# Reviewing a minibinder against a Pluralibacter monooxygenase

The target is antibiotic biosynthesis monooxygenase from Pluralibacter.

Target sequence: MRKNILAELTLSEETLSSITPLINELATQSRSDKGCIRYEVFKKMSSIVIIEVWVDDAALEEHKTKKHFTDLVKFIETNDVELTISELLPF

Starting binder sequence: QSFNLKHVTFRGRKKTPARVEELRRRLEEYKRFKEEGERRAEEAGLEEERRAISFFMSYLITILEIILN

Modelled complex:
Amino acid sequence: MRKNILAELTLSEETLSSITPLINELATQSRSDKGCIRYEVFKKMSSIVIIEVWVDDAALEEHKTKKHFTDLVKFIETNDVELTISELLPF
Amino acid sequence: QSFNLKHVTFRGRKKTPARVEELRRRLEEYKRFKEEGERRAEEAGLEEERRAISFFMSYLITILEIILN
């Protein structure tokens, strides 16, 4: 069963500047992860919004082991970022 | 930190010894909650609830394991 994910990063404008190279790397590498169907990154004001589609749970679990994912998690912990993960249902 | 079965939220904070101890305690709590929640939902035949608990709690557990390792 496909996994449709909305990830939102809430952060300051200063932190937005700092995270940009990491977000670019995350997006580039995630699109190459096995089972990644969609990985699109957007901005709204000082929030980063990521729309992800994964072929199944196993693909998503494997993605969470990758350096580009773990680097994001470490940045969040040290940089006053709030991450919100939601599951999206097909319309 | 907020939690419900519709989404999960994680907010970063300075990594002090007290913060690390708090996160270790939360990790164990999330693991127990996932195990108990999955069991109760399975016994009640609530497959969508079981799946949501598994999905969201796995996310939080993975995040905390990355931070603590």
């Amino acid at each position: 069963m496909r996994k449709n994910i909305l990830a939102e990063l809430t952060l300051s404008e200063e932190t937005l500047s700092s995270i940009t190279p990491l977000i670019n790397e995350l997006a580039t590498q995630s699109r190459s992860d096995k089972g990644c169907i969609r990985y699109e990154v957007f901005k709204k004001m000082s929030s980063i919004v990521i729309i992800e589609v994964w072929v199944d749970d196993a693909a998503l679990e494997e993605h969470k082991t990758k350096k580009h994912f773990t680097d994001l998690v470490k940045f969040i912990e040290t940089n006053d970022v709030e991450l919100t993960i939601s599951e999206l249902l097909p319309f | 930190q907020s939690f419900n079965l519709k989404h999960v939220t994680f907010r970063g904070r300075k990594k002090t010894p007290a913060r690390v101890e708090e996160l270790r305690r939360r990790l164990e709590e999330y693991k127990r909650f996932k195990e108990e929640g999955e069991r109760r939902a399975e016994e009640a035949g609530l497959e969508e609830e079981r799946r949501a608990i598994s999905f969201f709690m796995s996310y939080l557990i993975t995040i905390l394991e990355i931070i603590l390792n």

All structures here are computed, and effects on binding are estimated from their interfaces rather than measured.

## Step 1: L to N at position 23

Binder L23, in the first helix, only grazes target E77. With asparagine there, the model finds binding far less likely than for the starting design, which remains the reference, the best design so far. The variant cannot be placed reliably on the target. Leucine may support the binder's own fold in a way that polar asparagine cannot.

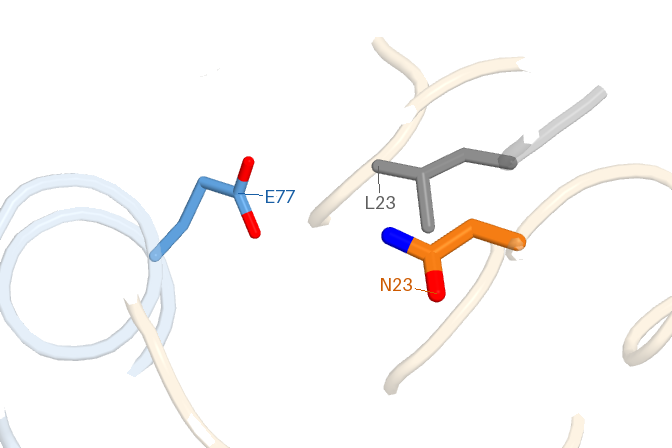
L to N at position 23 beside target E77, with the old side chain gray, the new one orange and the target blue. The close-ups each come from a single predicted structure, whose polar contacts are dashed; some don't hold up in repeat predictions, and the text doesn't count them.

## Step 2: G to Q at position 12

Binder G12 sits in a loop and forms a backbone hydrogen bond with target V81. The glutamine variant is less likely to bind, by the model, and is set aside. Binder Q12 rests against target I76 and E77, but the bond to V81 goes, as does the backbone bond from binder R13 to E77. Despite contacts gained elsewhere, the loop probably needs glycine's flexibility to align these bonds.

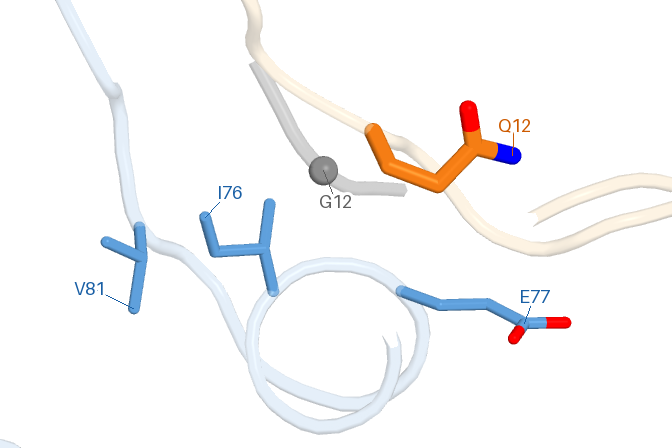
G to Q at position 12, with target I76, E77 and V81.

## Step 3: F to V at position 56

Binder F56, in the second helix, lies against target S86. Valine makes binding more likely in the model, and this design becomes the reference. V56 has no lasting target contact, but binder F55 now reaches S86, and binder S58 hydrogen-bonds to target E61 and K64. Binder T9 loses its bond to target T84, and F55 leaves target L60. Removing the bulky ring may let the helix settle better.

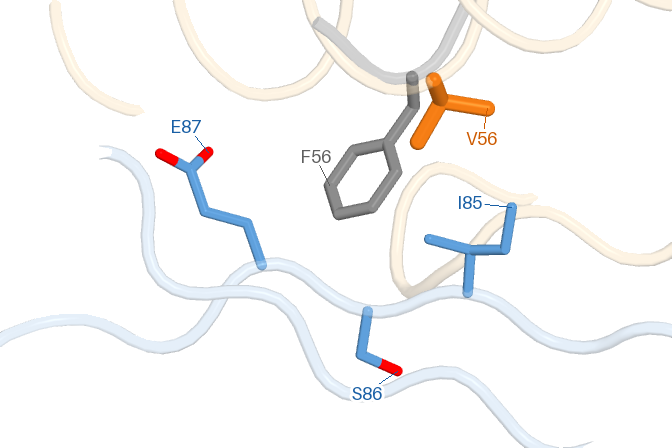
F to V at position 56, with target I85, S86 and E87.

## Step 4: I to M at position 66

Binder I66, late in the second helix, meets a helical patch of target F69, T70, V73 and K74. Predicted binding is less likely with methionine, so isoleucine stays. M66 gives up K74, and binder I63 loses V73. A flexible, unbranched chain seems to fit this patch less snugly.

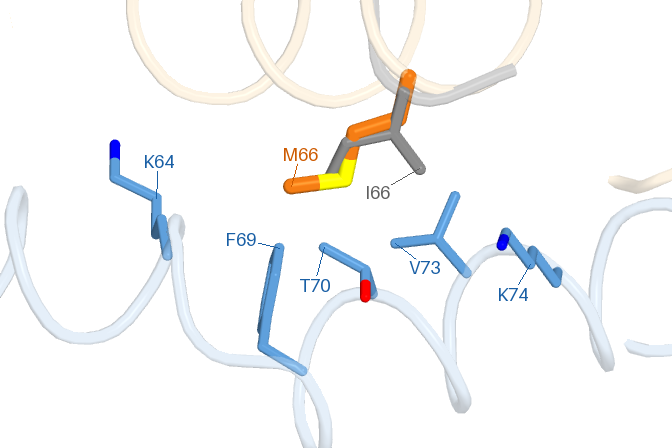
I to M at position 66, with target F69, T70, V73 and K74.

## Step 5: Y to V at position 59

From the second helix, binder Y59 spans target K64, F69 and I85. The model rates the valine variant less likely to bind, and the reference stands. V59 only brushes K64 and I85, and binder V8 also loses its packing against I85. Valine is probably too short to bridge the target's helix and strand.

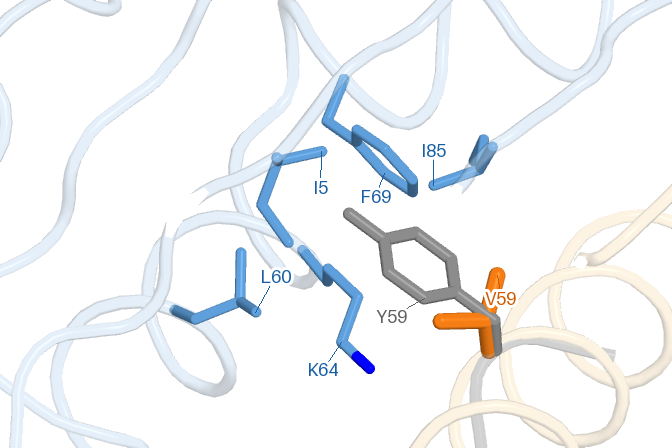
Y to V at position 59, with target K64, F69 and I85.

## Step 6: F to R at position 55

Binder F55, also in the second helix, covers target I5, I85, S86 and E87. Arginine leaves the design far less likely to bind, by the model, and is not kept. R55 forms salt bridges with target D57 and E87, but abandons both isoleucines and approaches the positive charge of target K3. The salt bridges apparently cannot offset that repulsion and the lost hydrophobic packing.

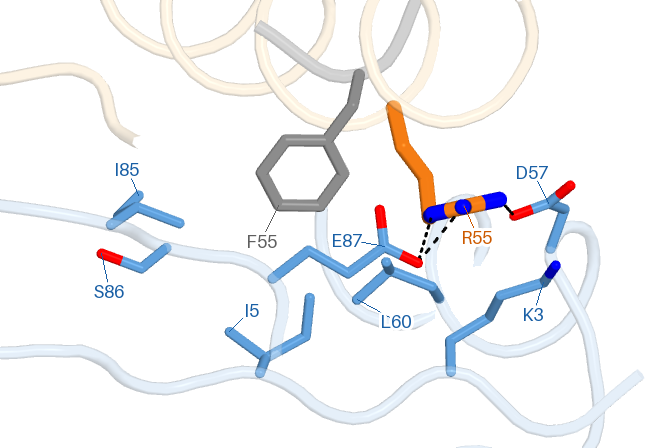
F to R at position 55, with target K3, I5, D57, I85 and E87.

## Step 7: F to A at position 55

This change removes the binder ring that lies on target I5, I85, S86 and E87. The modelled likelihood of binding falls sharply, and phenylalanine stays. Binder A55 makes only glancing contact with E87, and binder R13 loses its backbone bond to target E77. Since alanine adds no charge, the result suggests that losing the ring is costly in itself.

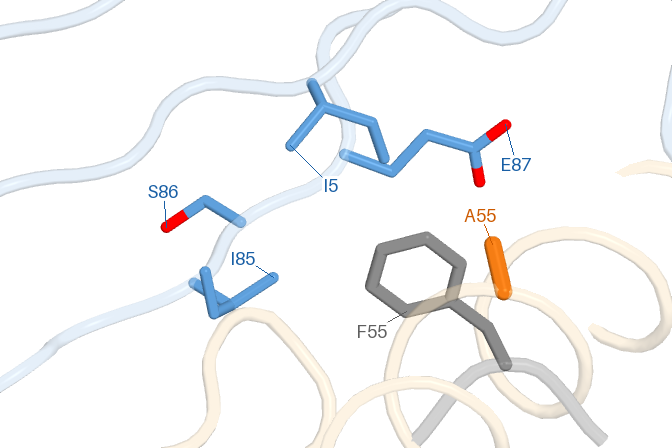
F to A at position 55, with target I5, I85, S86 and E87.

## Step 8: F to L at position 55

Leucine puts a smaller hydrophobic group where binder F55 touches target I5, I85, S86 and E87. By the model, this variant is less likely to bind, so the reference holds. L55 keeps I5 and E87, while binder V56 takes over I85 and S86. Partial filling of the site may explain why leucine costs less than alanine or arginine.

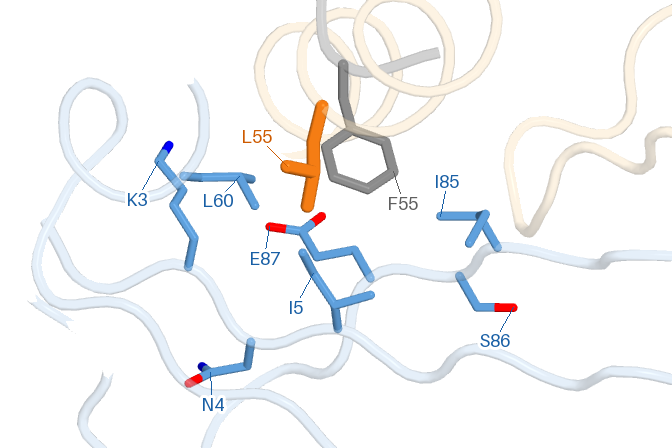
F to L at position 55, with target I5, I85, S86 and E87.

## Step 9: K to G at position 14

Binder K14 is a loop residue with no consistent hold on the target. With glycine, the design is predicted to be more likely to bind and becomes the reference, now carrying V56 and G14. The G14 backbone bonds to that of target E77, and the backbone of binder R13 gains a further bond to E77, although binder S58 loses its bond to target K64. Glycine plausibly lets the loop wrap around the end of the target helix.

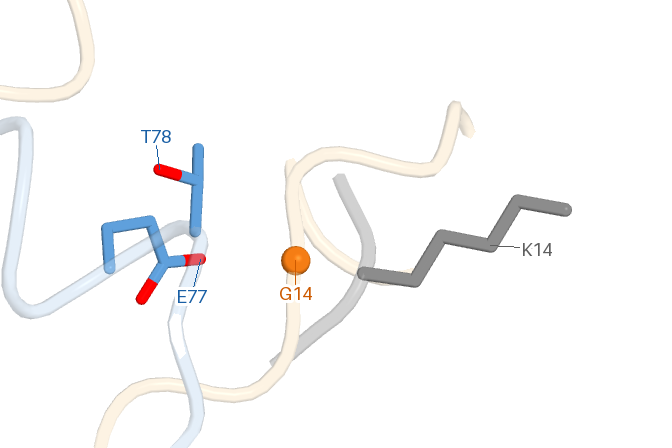
K to G at position 14, with target E77 and T78.

## Step 10: T to I at position 62

Binder T62, in the second helix, leans on target K64. The model finds binding about equally likely with isoleucine, and threonine is retained. I62 touches the same lysine, so its extra hydrophobic surface appears to find nothing new to cover.

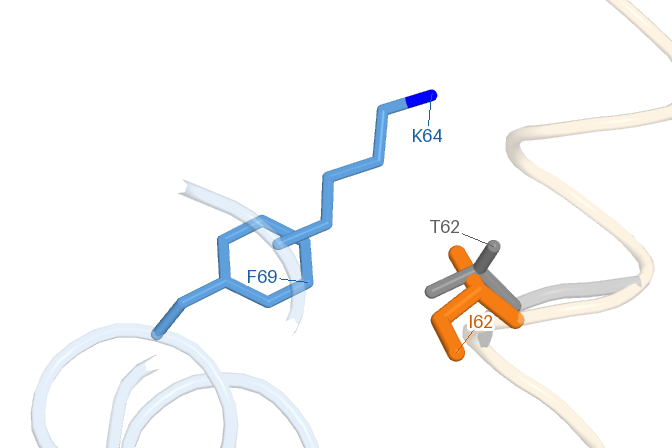
T to I at position 62, with target K64 and F69.

## Step 11: F to E at position 10

In the binder's strand, F10 presses against target I76 and pairs its backbone with target L83. Glutamate makes predicted binding far less likely and is discarded. No dependable bound arrangement emerges, so the new contacts are unknown. A likely cause is the swap of an aromatic ring for a negative charge beside hydrophobic I76 and acidic target E77.

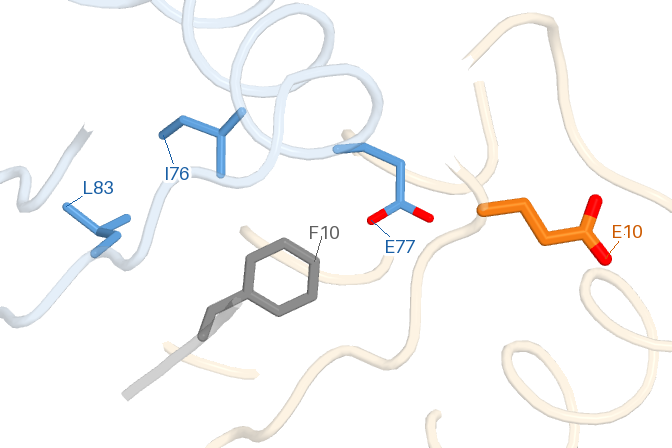
F to E at position 10, overlaid on the earlier design's pose, with target I76, E77 and L83.

## Step 12: I to F at position 66

An aromatic ring replaces binder I66, which contacts target F69, T70, V73 and K74. This design is much less likely to bind, by the model, and the reference is unchanged. Binder F66 misses F69, and binder R13 loses a bond to target E77. The rigid ring may be the wrong shape to cover the whole patch.

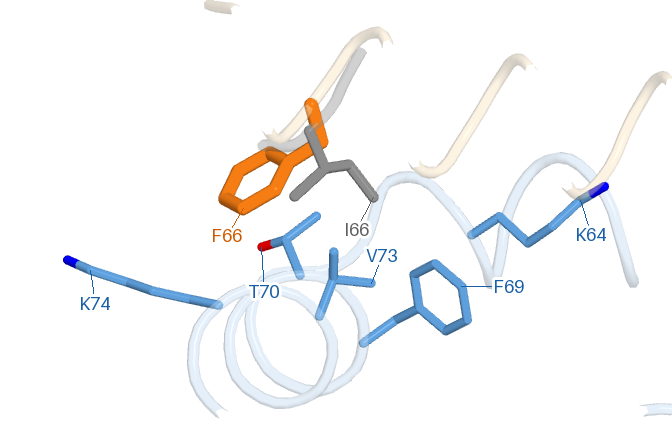
I to F at position 66, with target F69, T70, V73 and K74.

## Step 13: I to M at position 66, alongside G14

Methionine now enters the reference containing G14, where binder I66 still meets target F69, T70, V73 and K74. Binding becomes far less likely in the model, and the change is dropped. M66 reaches target K64 but again loses K74, which suggests that isoleucine's shape suits the patch. The contacts do not explain why the penalty exceeds that in step 4.

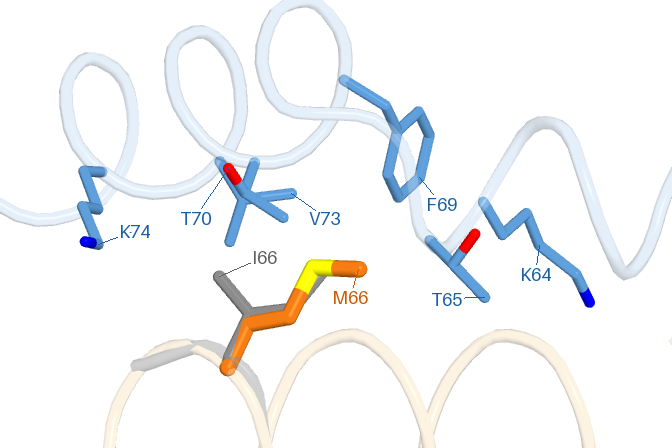
I to M at position 66, with target K64, F69, T70, V73 and K74.

## Step 14: H to R at position 7

Binder H7, just before the strand, touches target T84 and S86. The predicted chance of binding hardly moves, so histidine stays. R7 keeps only S86, which hints that the T84 contact from this position contributes little.

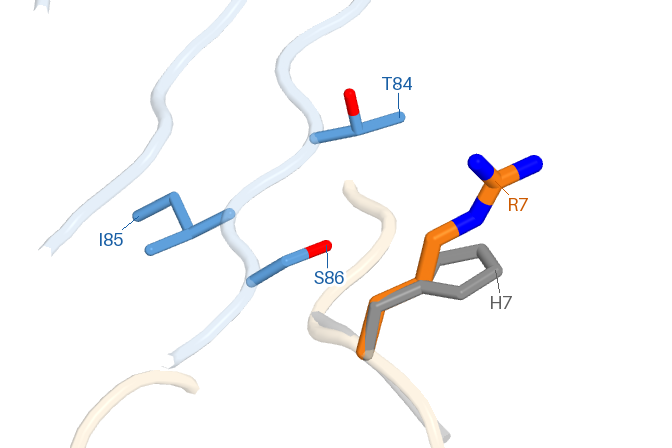
H to R at position 7, with target T84, I85 and S86.

## Step 15: F to Y at position 10

This change adds a hydroxyl to binder F10, which contacts target I76 and the backbone of target L83. The model considers the variant about as likely to bind as the reference, which is kept. Y10 preserves both interactions and hydrogen-bonds to target E77, while a backbone bond to E77 shifts from binder R13 to G14. The ring seems to be what matters, with the hydroxyl bringing no net gain.

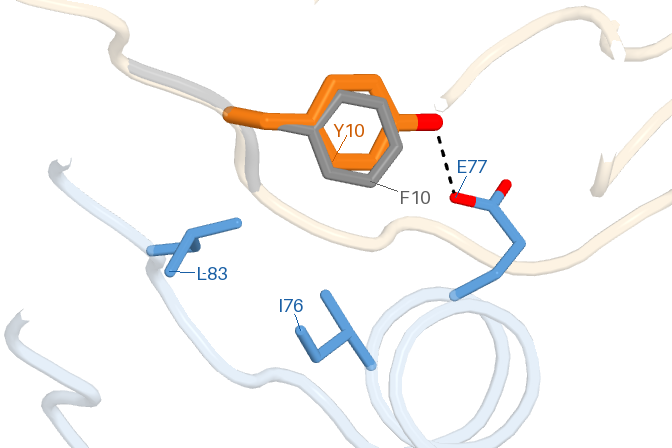
F to Y at position 10, with target I76, E77 and L83.

## Step 16: F to L at position 55, alongside G14

In the reference containing G14, binder F55 still sits on target I5, I85, S86 and E87. Leucine again lowers the modelled likelihood of binding and is not adopted. L55 holds only I5 and E87, and binder V56 gains packing against I85 while binder V8 loses it. The neighbor's help apparently cannot replace the ring's broad face.

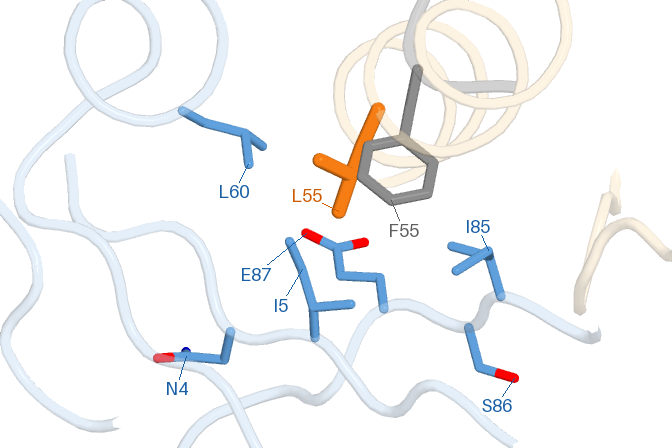
F to L at position 55, with target I5, L60, I85, S86 and E87.

## The final design: F to V at position 56 and K to G at position 14

The best design is the reference from step 9. By the model, it is far more likely to bind than the start, and its interface is predicted with confidence.

Final binder sequence: QSFNLKHVTFRGRGKTPARVEELRRRLEEYKRFKEEGERRAEEAGLEEERRAISFVMSYLITILEIILN

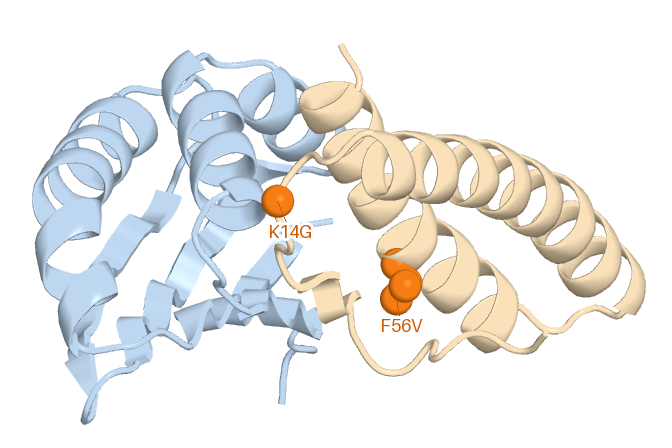
The whole final complex, with the target pale blue, the binder pale orange and the changed side chains as orange spheres.

The predictions favor a binder that pairs its backbone with the target's strand and the loop before it: binder V8 with target I85, F10 with L83, and G12 with V81. Binder R13 and G14 continue the backbone bonding onto target E77, with glycine preferred to the alternatives tried at positions 12 and 14. Salt bridges from binder R11 to target D80 and from binder R19 to E77 flank this region, though no step tests them.

Among binder side chains, the model favors an aromatic ring at position 10 (F or Y), phenylalanine at 55, tyrosine's reach at 59 and branched isoleucine at 66. Position 56 does better with valine than phenylalanine, while 7 and 62 tolerate the changes tried. The predictions argue against glutamate at 10, asparagine at 23, arginine at 55, smaller side chains at 55 or 59, and longer or bulkier ones at 66.